# Fitting a minibinder to a REP-associated tyrosine transposase

The surface this binder covers on the REP-associated tyrosine transposase from Rhodobacterales is a mix of helices, strands and loops. Aromatic and aliphatic side chains make up much of it, with histidines and charged groups among them.

Target sequence: MLARRSGASAPPPPKASNDFLTLPWFSEAMSNYIRPQIAGACVFFTVTLANRHSQLLTREIAALRAAVRRTKAERPFAIDAWVVLPDHMHCVWTLPDGDRDFSTRWSVIKARFSRAMPPTPRRPSHAARREHGIWQRRFWEHHLRSEADKTAAIRYCWINPVKHGLADRPEAWPYSSIHRDGPADWP

The starting minibinder has 68 residues and three helices: REIDESDFEEILRGFRPFLRRYFRRNGRSPSVSAAEFFELLEQFLRELGIDYRYPPDDFYFRIFLRLA

Co-folded model of the target and the binder:
Amino acid sequence: MLARRSGASAPPPPKASNDFLTLPWFSEAMSNYIRPQIAGACVFFTVTLANRHSQLLTREIAALRAAVRRTKAERPFAIDAWVVLPDHMHCVWTLPDGDRDFSTRWSVIKARFSRAMPPTPRRPSHAARREHGIWQRRFWEHHLRSEADKTAAIRYCWINPVKHGLADRPEAWPYSSIHRDGPADWP
Amino acid sequence: REIDESDFEEILRGFRPFLRRYFRRNGRSPSVSAAEFFELLEQFLRELGIDYRYPPDDFYFRIFLRLA
Repeated sequence: MLARRSGASAPPPPKASNDFLTLPWFSEAMSNYIRPQIAGACVFFTVTLANRHSQLLTREIAALRAAVRRTKAERPFAIDAWVVLPDHMHCVWTLPDGDRDFSTRWSVIKARFSRAMPPTPRRPSHAARREHGIWQRRFWEHHLRSEADKTAAIRYCWINPVKHGLADRPEAWPYSSIHRDGPADWP
Repeated sequence: REIDESDFEEILRGFRPFLRRYFRRNGRSPSVSAAEFFELLEQFLRELGIDYRYPPDDFYFRIFLRLA
């Protein structure tokens, strides 16, 4: 009965409970709460297509999965959460201590995805111009500094389709790591 | 007007009391659905007179991270 009393990390949040958000800062005792730090590089990302009316990411989800799978094989990282919307995506990555270069990983993922797509009108013979034709140049990143922040970021990924009005519940959106325990490919 | 960094801190300071009043009025513990959270946030922003239609890309995530 006591095997997990000491040293055990909190389990991932249950998927059924992500319809409800408990707001722990609500008591006065919580107003001075200092969240425990986490080791390593855990980062939240937003990566966005240049065309904000596109459905390209969800339409070409197989190409996106393949680009990410190949990049992970060459430059390892953990995907803690991933949600793909038609024109942008959010994810939470944990990067290894020996190689935390997420900018190179994104550059490679974007290039692999872009090469699988038809040429754009602004794509002459260069790979860099292919990247400019499909993706916004910048991605947004936020370092997660505690297990509580990581849990919140994972939940944000799951609820994001609801925020965008694309689904009534997190589990109703197919292109989400909320389905990690289901069929092999997620999103 | 649009949201800037000083507005961000003001929103966080004001949204917590707003939620406390909401929970008290409705006899609820501090728990909301995902849809409810963003609906209440947008209601609060409207009461402040803030144009939330075009927020910075990171705005909702940063609010969510601080409050959930």

Nothing here has been tested at the bench: the structures and all effects on binding are a model's predictions. Each round makes one or more replacements in the parent sequence, the best binder so far, and is judged against it.

## Round 1: L19Q

Leu19, in the binder's first helix, rests against the target's Trp25. Glutamine here is predicted to destabilize the complex. Gln19 finds no lasting partner, the binder shifts, and its Val32 and Phe37 lose hold of target Leu21, including a backbone hydrogen bond from Val32. A polar amide is probably a poorer match than leucine for the tryptophan ring.

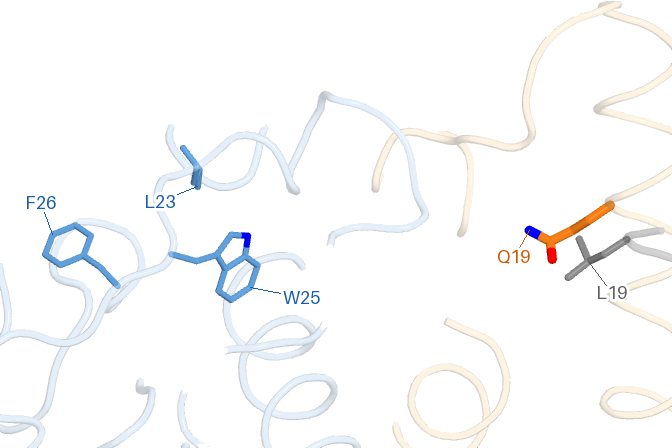
L19Q, with the old side chain in gray, the new one in orange, and target Leu23, Trp25 and Phe26 in blue. Dashes in these pictures mark polar contacts in a single prediction; the text follows the consensus of the predictions, so the two can differ.

## Round 2: A68G

The binder's last residue, Ala68, only grazes target Leu23. Glycine performs about the same in silico and is not kept. Its backbone hydrogen-bonds to target Arg155, while binder Phe64 loses contact with target Leu21, so gain and loss may cancel.

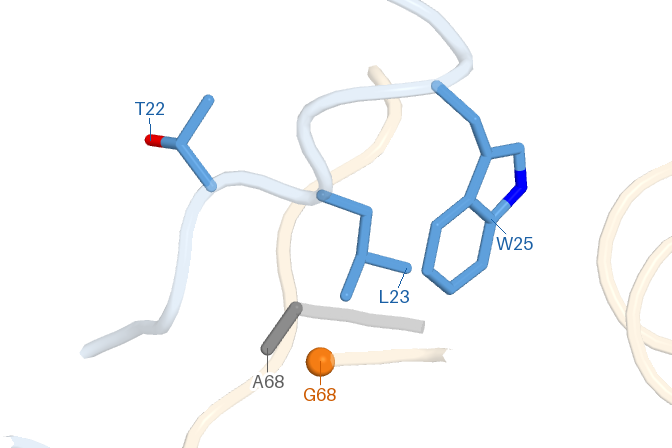
A68G beside target Thr22, Leu23 and Trp25.

## Round 3: L19H

Histidine now takes the place of the leucine that leans on target Trp25. The predicted effect is negative. His19 makes no steady contact, and binder Val32 and Phe37 again stop packing against target Leu21. Both polar replacements suggest that this site prefers a hydrophobic side chain.

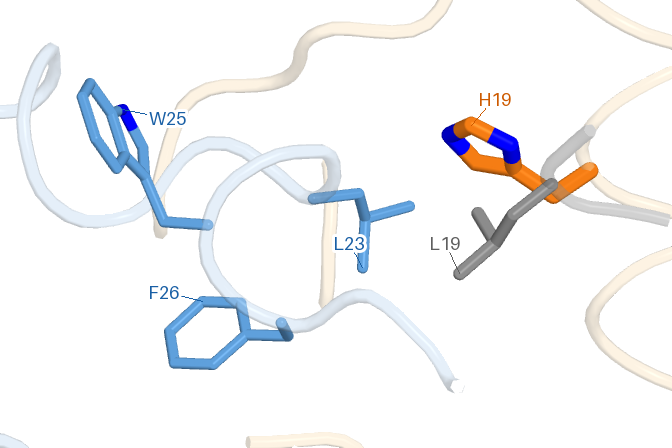
L19H with target Leu23, Trp25 and Phe26.

## Round 4: F37Y

Phe37, in the binder's second helix, packs against target Leu21. Tyrosine outperforms it in silico and enters the parent sequence. Yet Tyr37 has no persistent target contact in this model, and binder Val32 loses its packing on Leu21. The contacts do not explain the gain.

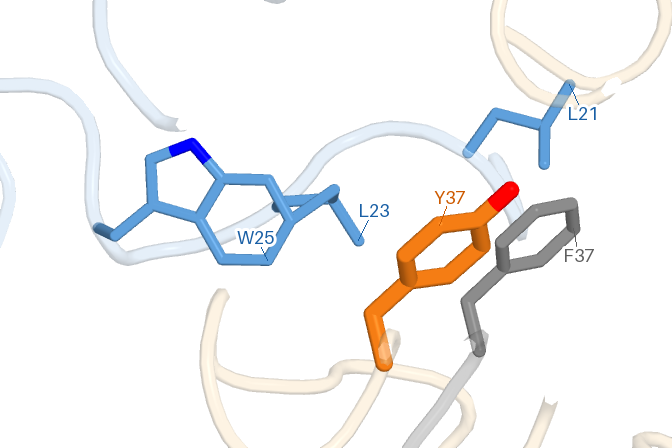
F37Y near target Leu21, Leu23 and Trp25.

## Round 5: A34V+L65F

Binder Ala34 sits against target Ile159 and Val162, while Leu65, in the third helix, meets target His142, Leu144 and Asp149. The pair is far inferior by the score, and the model can no longer place the binder reliably. Both replacements add bulk at occupied sites, so crowding at either is plausible.

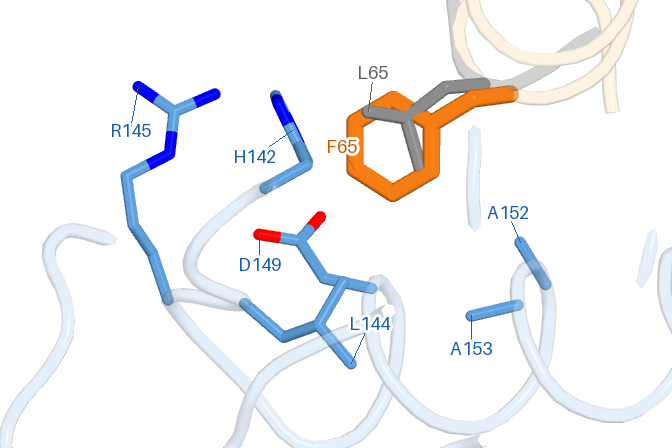
L65F among target His142, Leu144, Arg145, Asp149, Ala152 and Ala153.

## Round 6: A68V

In the current parent sequence, Ala68 brushes target Ala152. Valine underperforms in silico. It reaches target Leu23 and Trp25, but binder Phe38 loses target Tyr156. The new packing at the tail may come at the expense of a more useful aromatic contact.

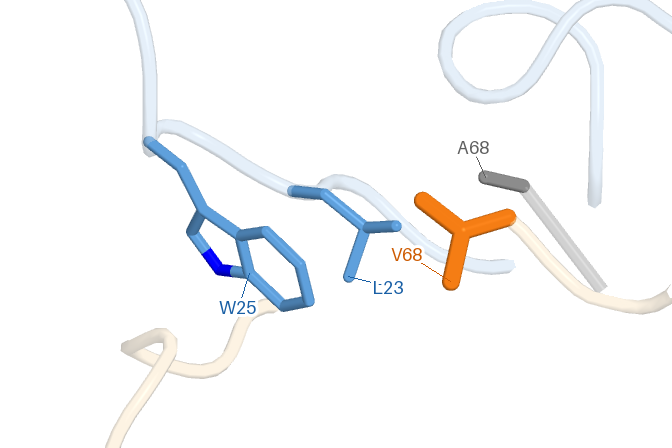
A68V near target Leu23 and Trp25, with the old binder laid onto the new pose.

## Round 7: P30G+D58E

Pro30, in a binder loop, has no steady target contact at this stage, and Asp58, in the third helix, lies against target Trp140. Together the replacements are predicted to stabilize the complex, and both are carried forward.

Gly30 lightly touches target Leu21 and Thr22, Glu58 stays on Trp140, and binder Phe38 picks up target Val162. A more flexible loop or a longer acidic side chain could help the helices settle, but their contributions cannot be separated.

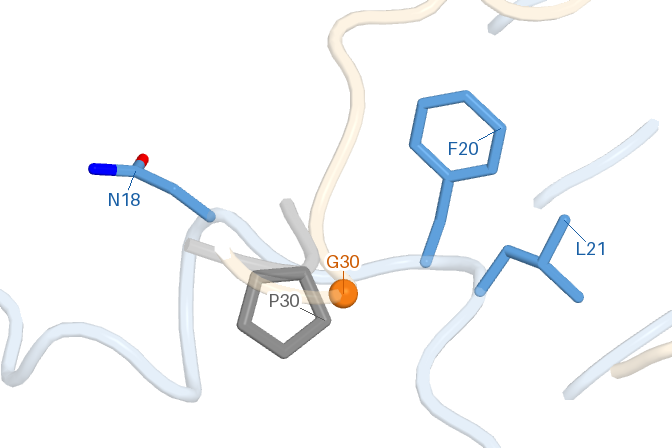
P30G beside target Asn18, Phe20 and Leu21.

## Round 8: S33T+A35K

Binder Ser33 skims target Phe20, and binder Ala35 just reaches target Val162 and Asp168. The predicted effect is roughly neutral, so the parent sequence stands. Thr33 has no stable contact, while Lys35 lies along Val162 and forms a salt bridge with Asp168. The bridge may only repay the cost of stripping water from its charges, or the threonine may offset it.

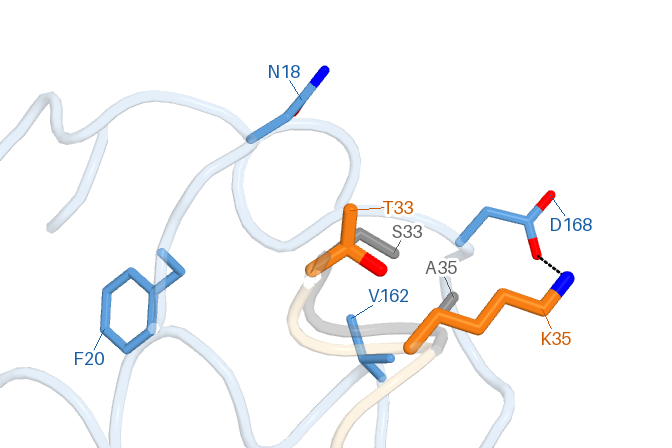
S33T+A35K with target Asn18, Phe20, Val162 and Asp168.

## Round 9: E58D+F61I

Binder Glu58 touches target Trp140, and binder Phe61 nestles among target Phe44, Trp140, His142, Ala153 and Tyr156. The combination is predicted to destabilize the complex severely, and no dependable binding pose emerges. Earlier designs docked with aspartate at 58, so suspicion falls on losing the ring from an aromatic pocket, though that change is not tested alone.

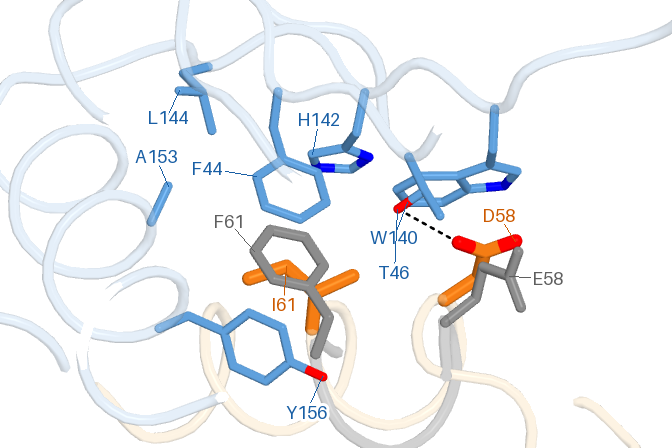
E58D+F61I among target Phe44, Trp140, His142, Ala153 and Tyr156.

## Round 10: Y60I+F61W

Binder Tyr60 lies against target Tyr156 and Lys163, next to Phe61 in its pocket. This variant underperforms by a wide margin in silico, and its placement is too uncertain to read contacts from. Tryptophan may be too large for the pocket, isoleucine may be a poor substitute for the tyrosine, or both.

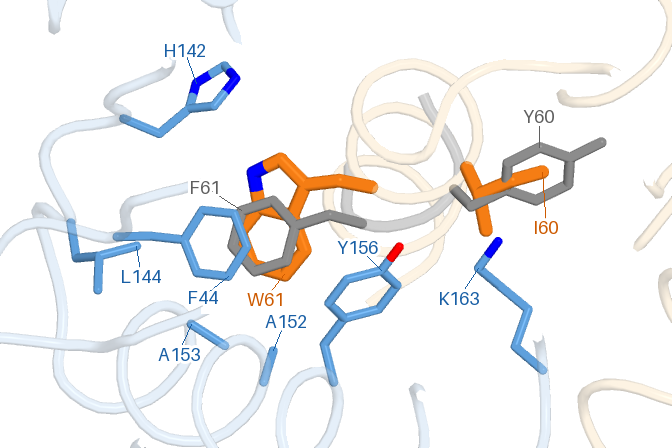
Y60I+F61W with target Phe44, His142, Ala153, Tyr156 and Lys163.

## Round 11: E58Q+A68E

Binder Glu58 rests on target Trp140, while Ala68 at the tail makes glancing contact with target Trp25 and Ala152. The result is inferior by the score. Gln58 keeps Trp140, and Glu68 packs against Ala152 and forms a salt bridge with target Arg155, but the binder moves. That shift, or the charge lost at 58, may outweigh the new ion pair.

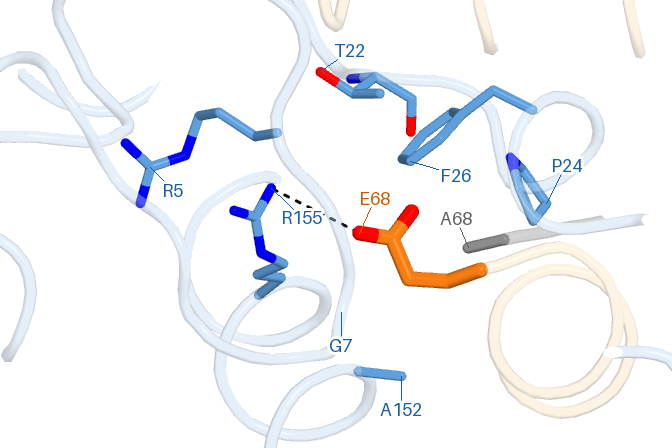
A68E near target Thr22, Pro24, Phe26, Ala152 and Arg155.

## Round 12: Y60F

This replacement removes only the hydroxyl from binder Tyr60, the neighbor of target Tyr156 and Lys163. The predicted effect is strongly negative. Phe60 touches the same residues, so the contacts offer no explanation. The hydroxyl appears to matter, perhaps because a polar tip suits the surroundings of the lysine.

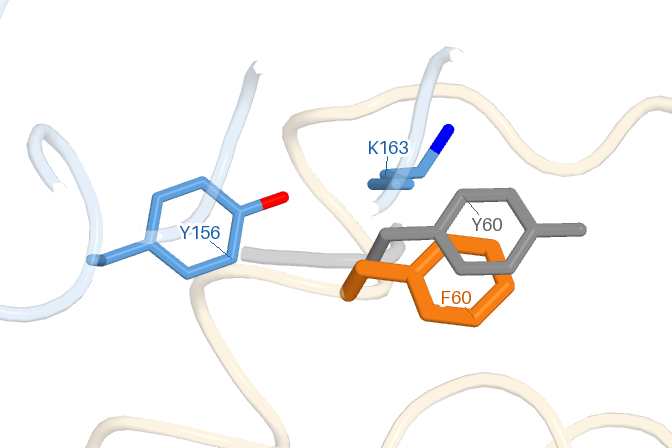
Y60F against target Tyr156 and Lys163.

## Round 13: L65R+L67M

Binder Leu65 now contacts target His142, Leu144, Asp149 and Ala152, whereas binder Leu67 has no consistent partner. By the score, the variant is greatly inferior, and the model settles on no trustworthy pose. A long, charged arginine may fit the leucine's site poorly even with Asp149 nearby, although methionine could contribute too.

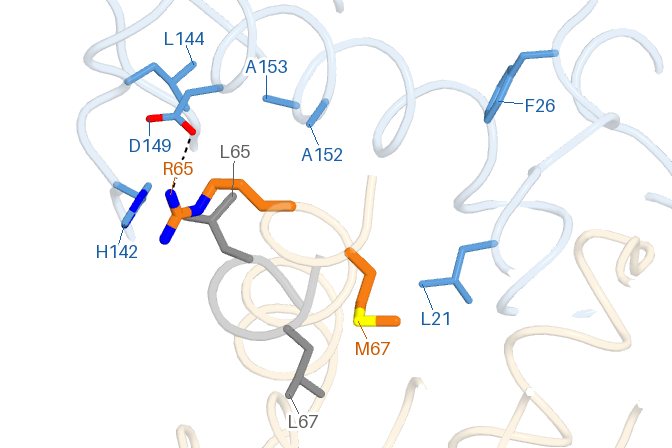
L65R+L67M with target Leu21, Phe26, His142, Leu144, Asp149 and Ala152.

## Round 14: F38M+F61E

Binder Phe38 covers target Tyr156, Ile159, Val162 and Lys163, and binder Phe61 fills the pocket around target Phe44 and Trp140. The model predicts a large destabilization and cannot dock the binder with confidence. Burying a carboxylate among aromatic rings is probably costly, but the ring lost at 38 may share the blame.

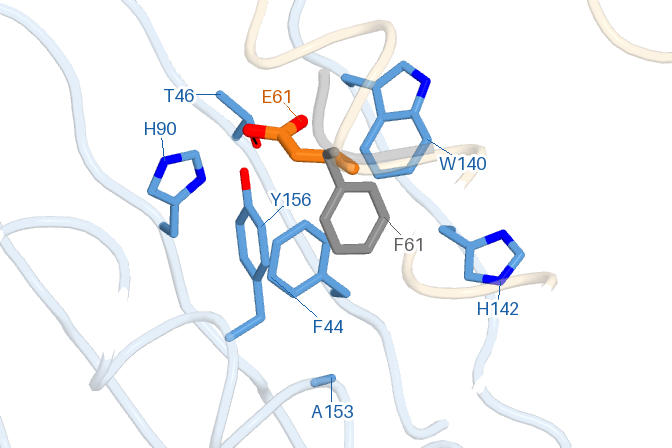
F61E among target Phe44, Thr46, His90, Trp140, His142, Ala153 and Tyr156.

## Round 15: F38E+R66Y

Binder Phe38 spans the target patch from Tyr156 to Lys163, while binder Arg66 makes no regular contact. The pair heavily underperforms the parent sequence in silico, leaving the binding pose unresolved. A charge on the largely hydrophobic patch is a likely cause, though an effect of Tyr66 cannot be excluded.

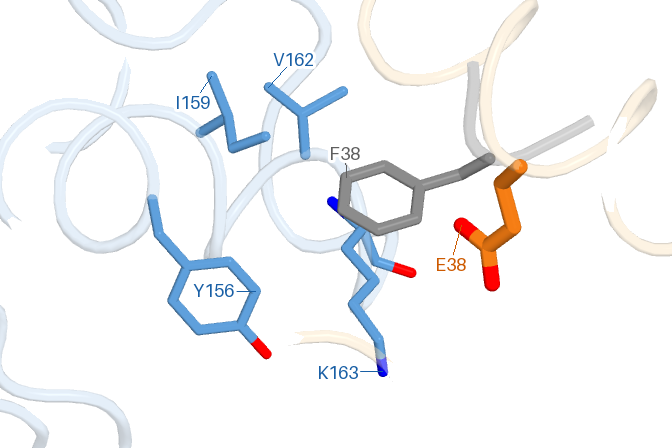
F38E facing target Tyr156, Ile159, Val162 and Lys163.

## What this target wants from a binder

The best design comes from round 7 and carries P30G+F37Y+D58E. It is far superior to the start by the score, and its interface is predicted with confidence.

Final sequence: REIDESDFEEILRGFRPFLRRYFRRNGRSGSVSAAEYFELLEQFLRELGIDYRYPPDEFYFRIFLRLA

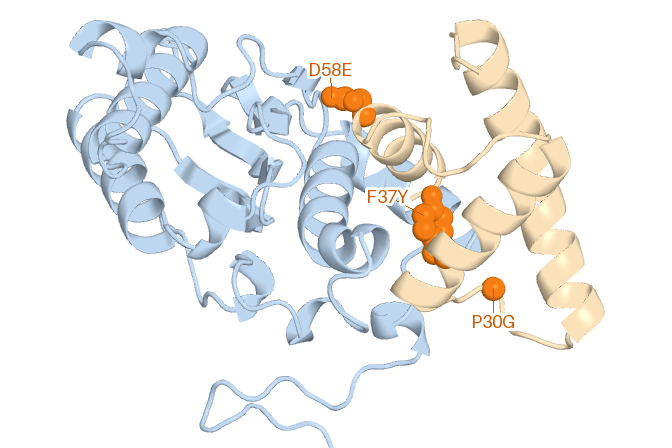
The final complex, with the target in pale blue, the binder in pale orange and the side chains that differ from the start as orange spheres.

The binder's third helix carries much of the modelled interface. Phe61 occupies the target's aromatic pocket, Phe64 lies on target Ala152, Arg155, Tyr156 and Ile159, and Leu65 sits by target His142 and Leu144. Binder Glu58 and Arg62 lean on target Trp140, while binder Asp57 hydrogen-bonds to target His88 and forms a salt bridge with target Lys163. From the second helix, Ala34 and Phe38 cover target Ile159 and Val162, and Tyr37 does reach target Leu21 in the final model.

The predictions favor keeping the binder's phenylalanines at 38 and 61, leucine at 65 and a small residue at 34, although that evidence comes from paired replacements. Single replacements support tyrosine over phenylalanine at 37 and especially at 60, leucine over polar residues at 19, and alanine or glycine at 68. Gly30 and Glu58 are favored as a pair.

The predictions argue against adding charge or bulk at the hydrophobic anchors. They also give little reason to chase salt bridges at the rim, since neither variant that gains one there improves predicted binding.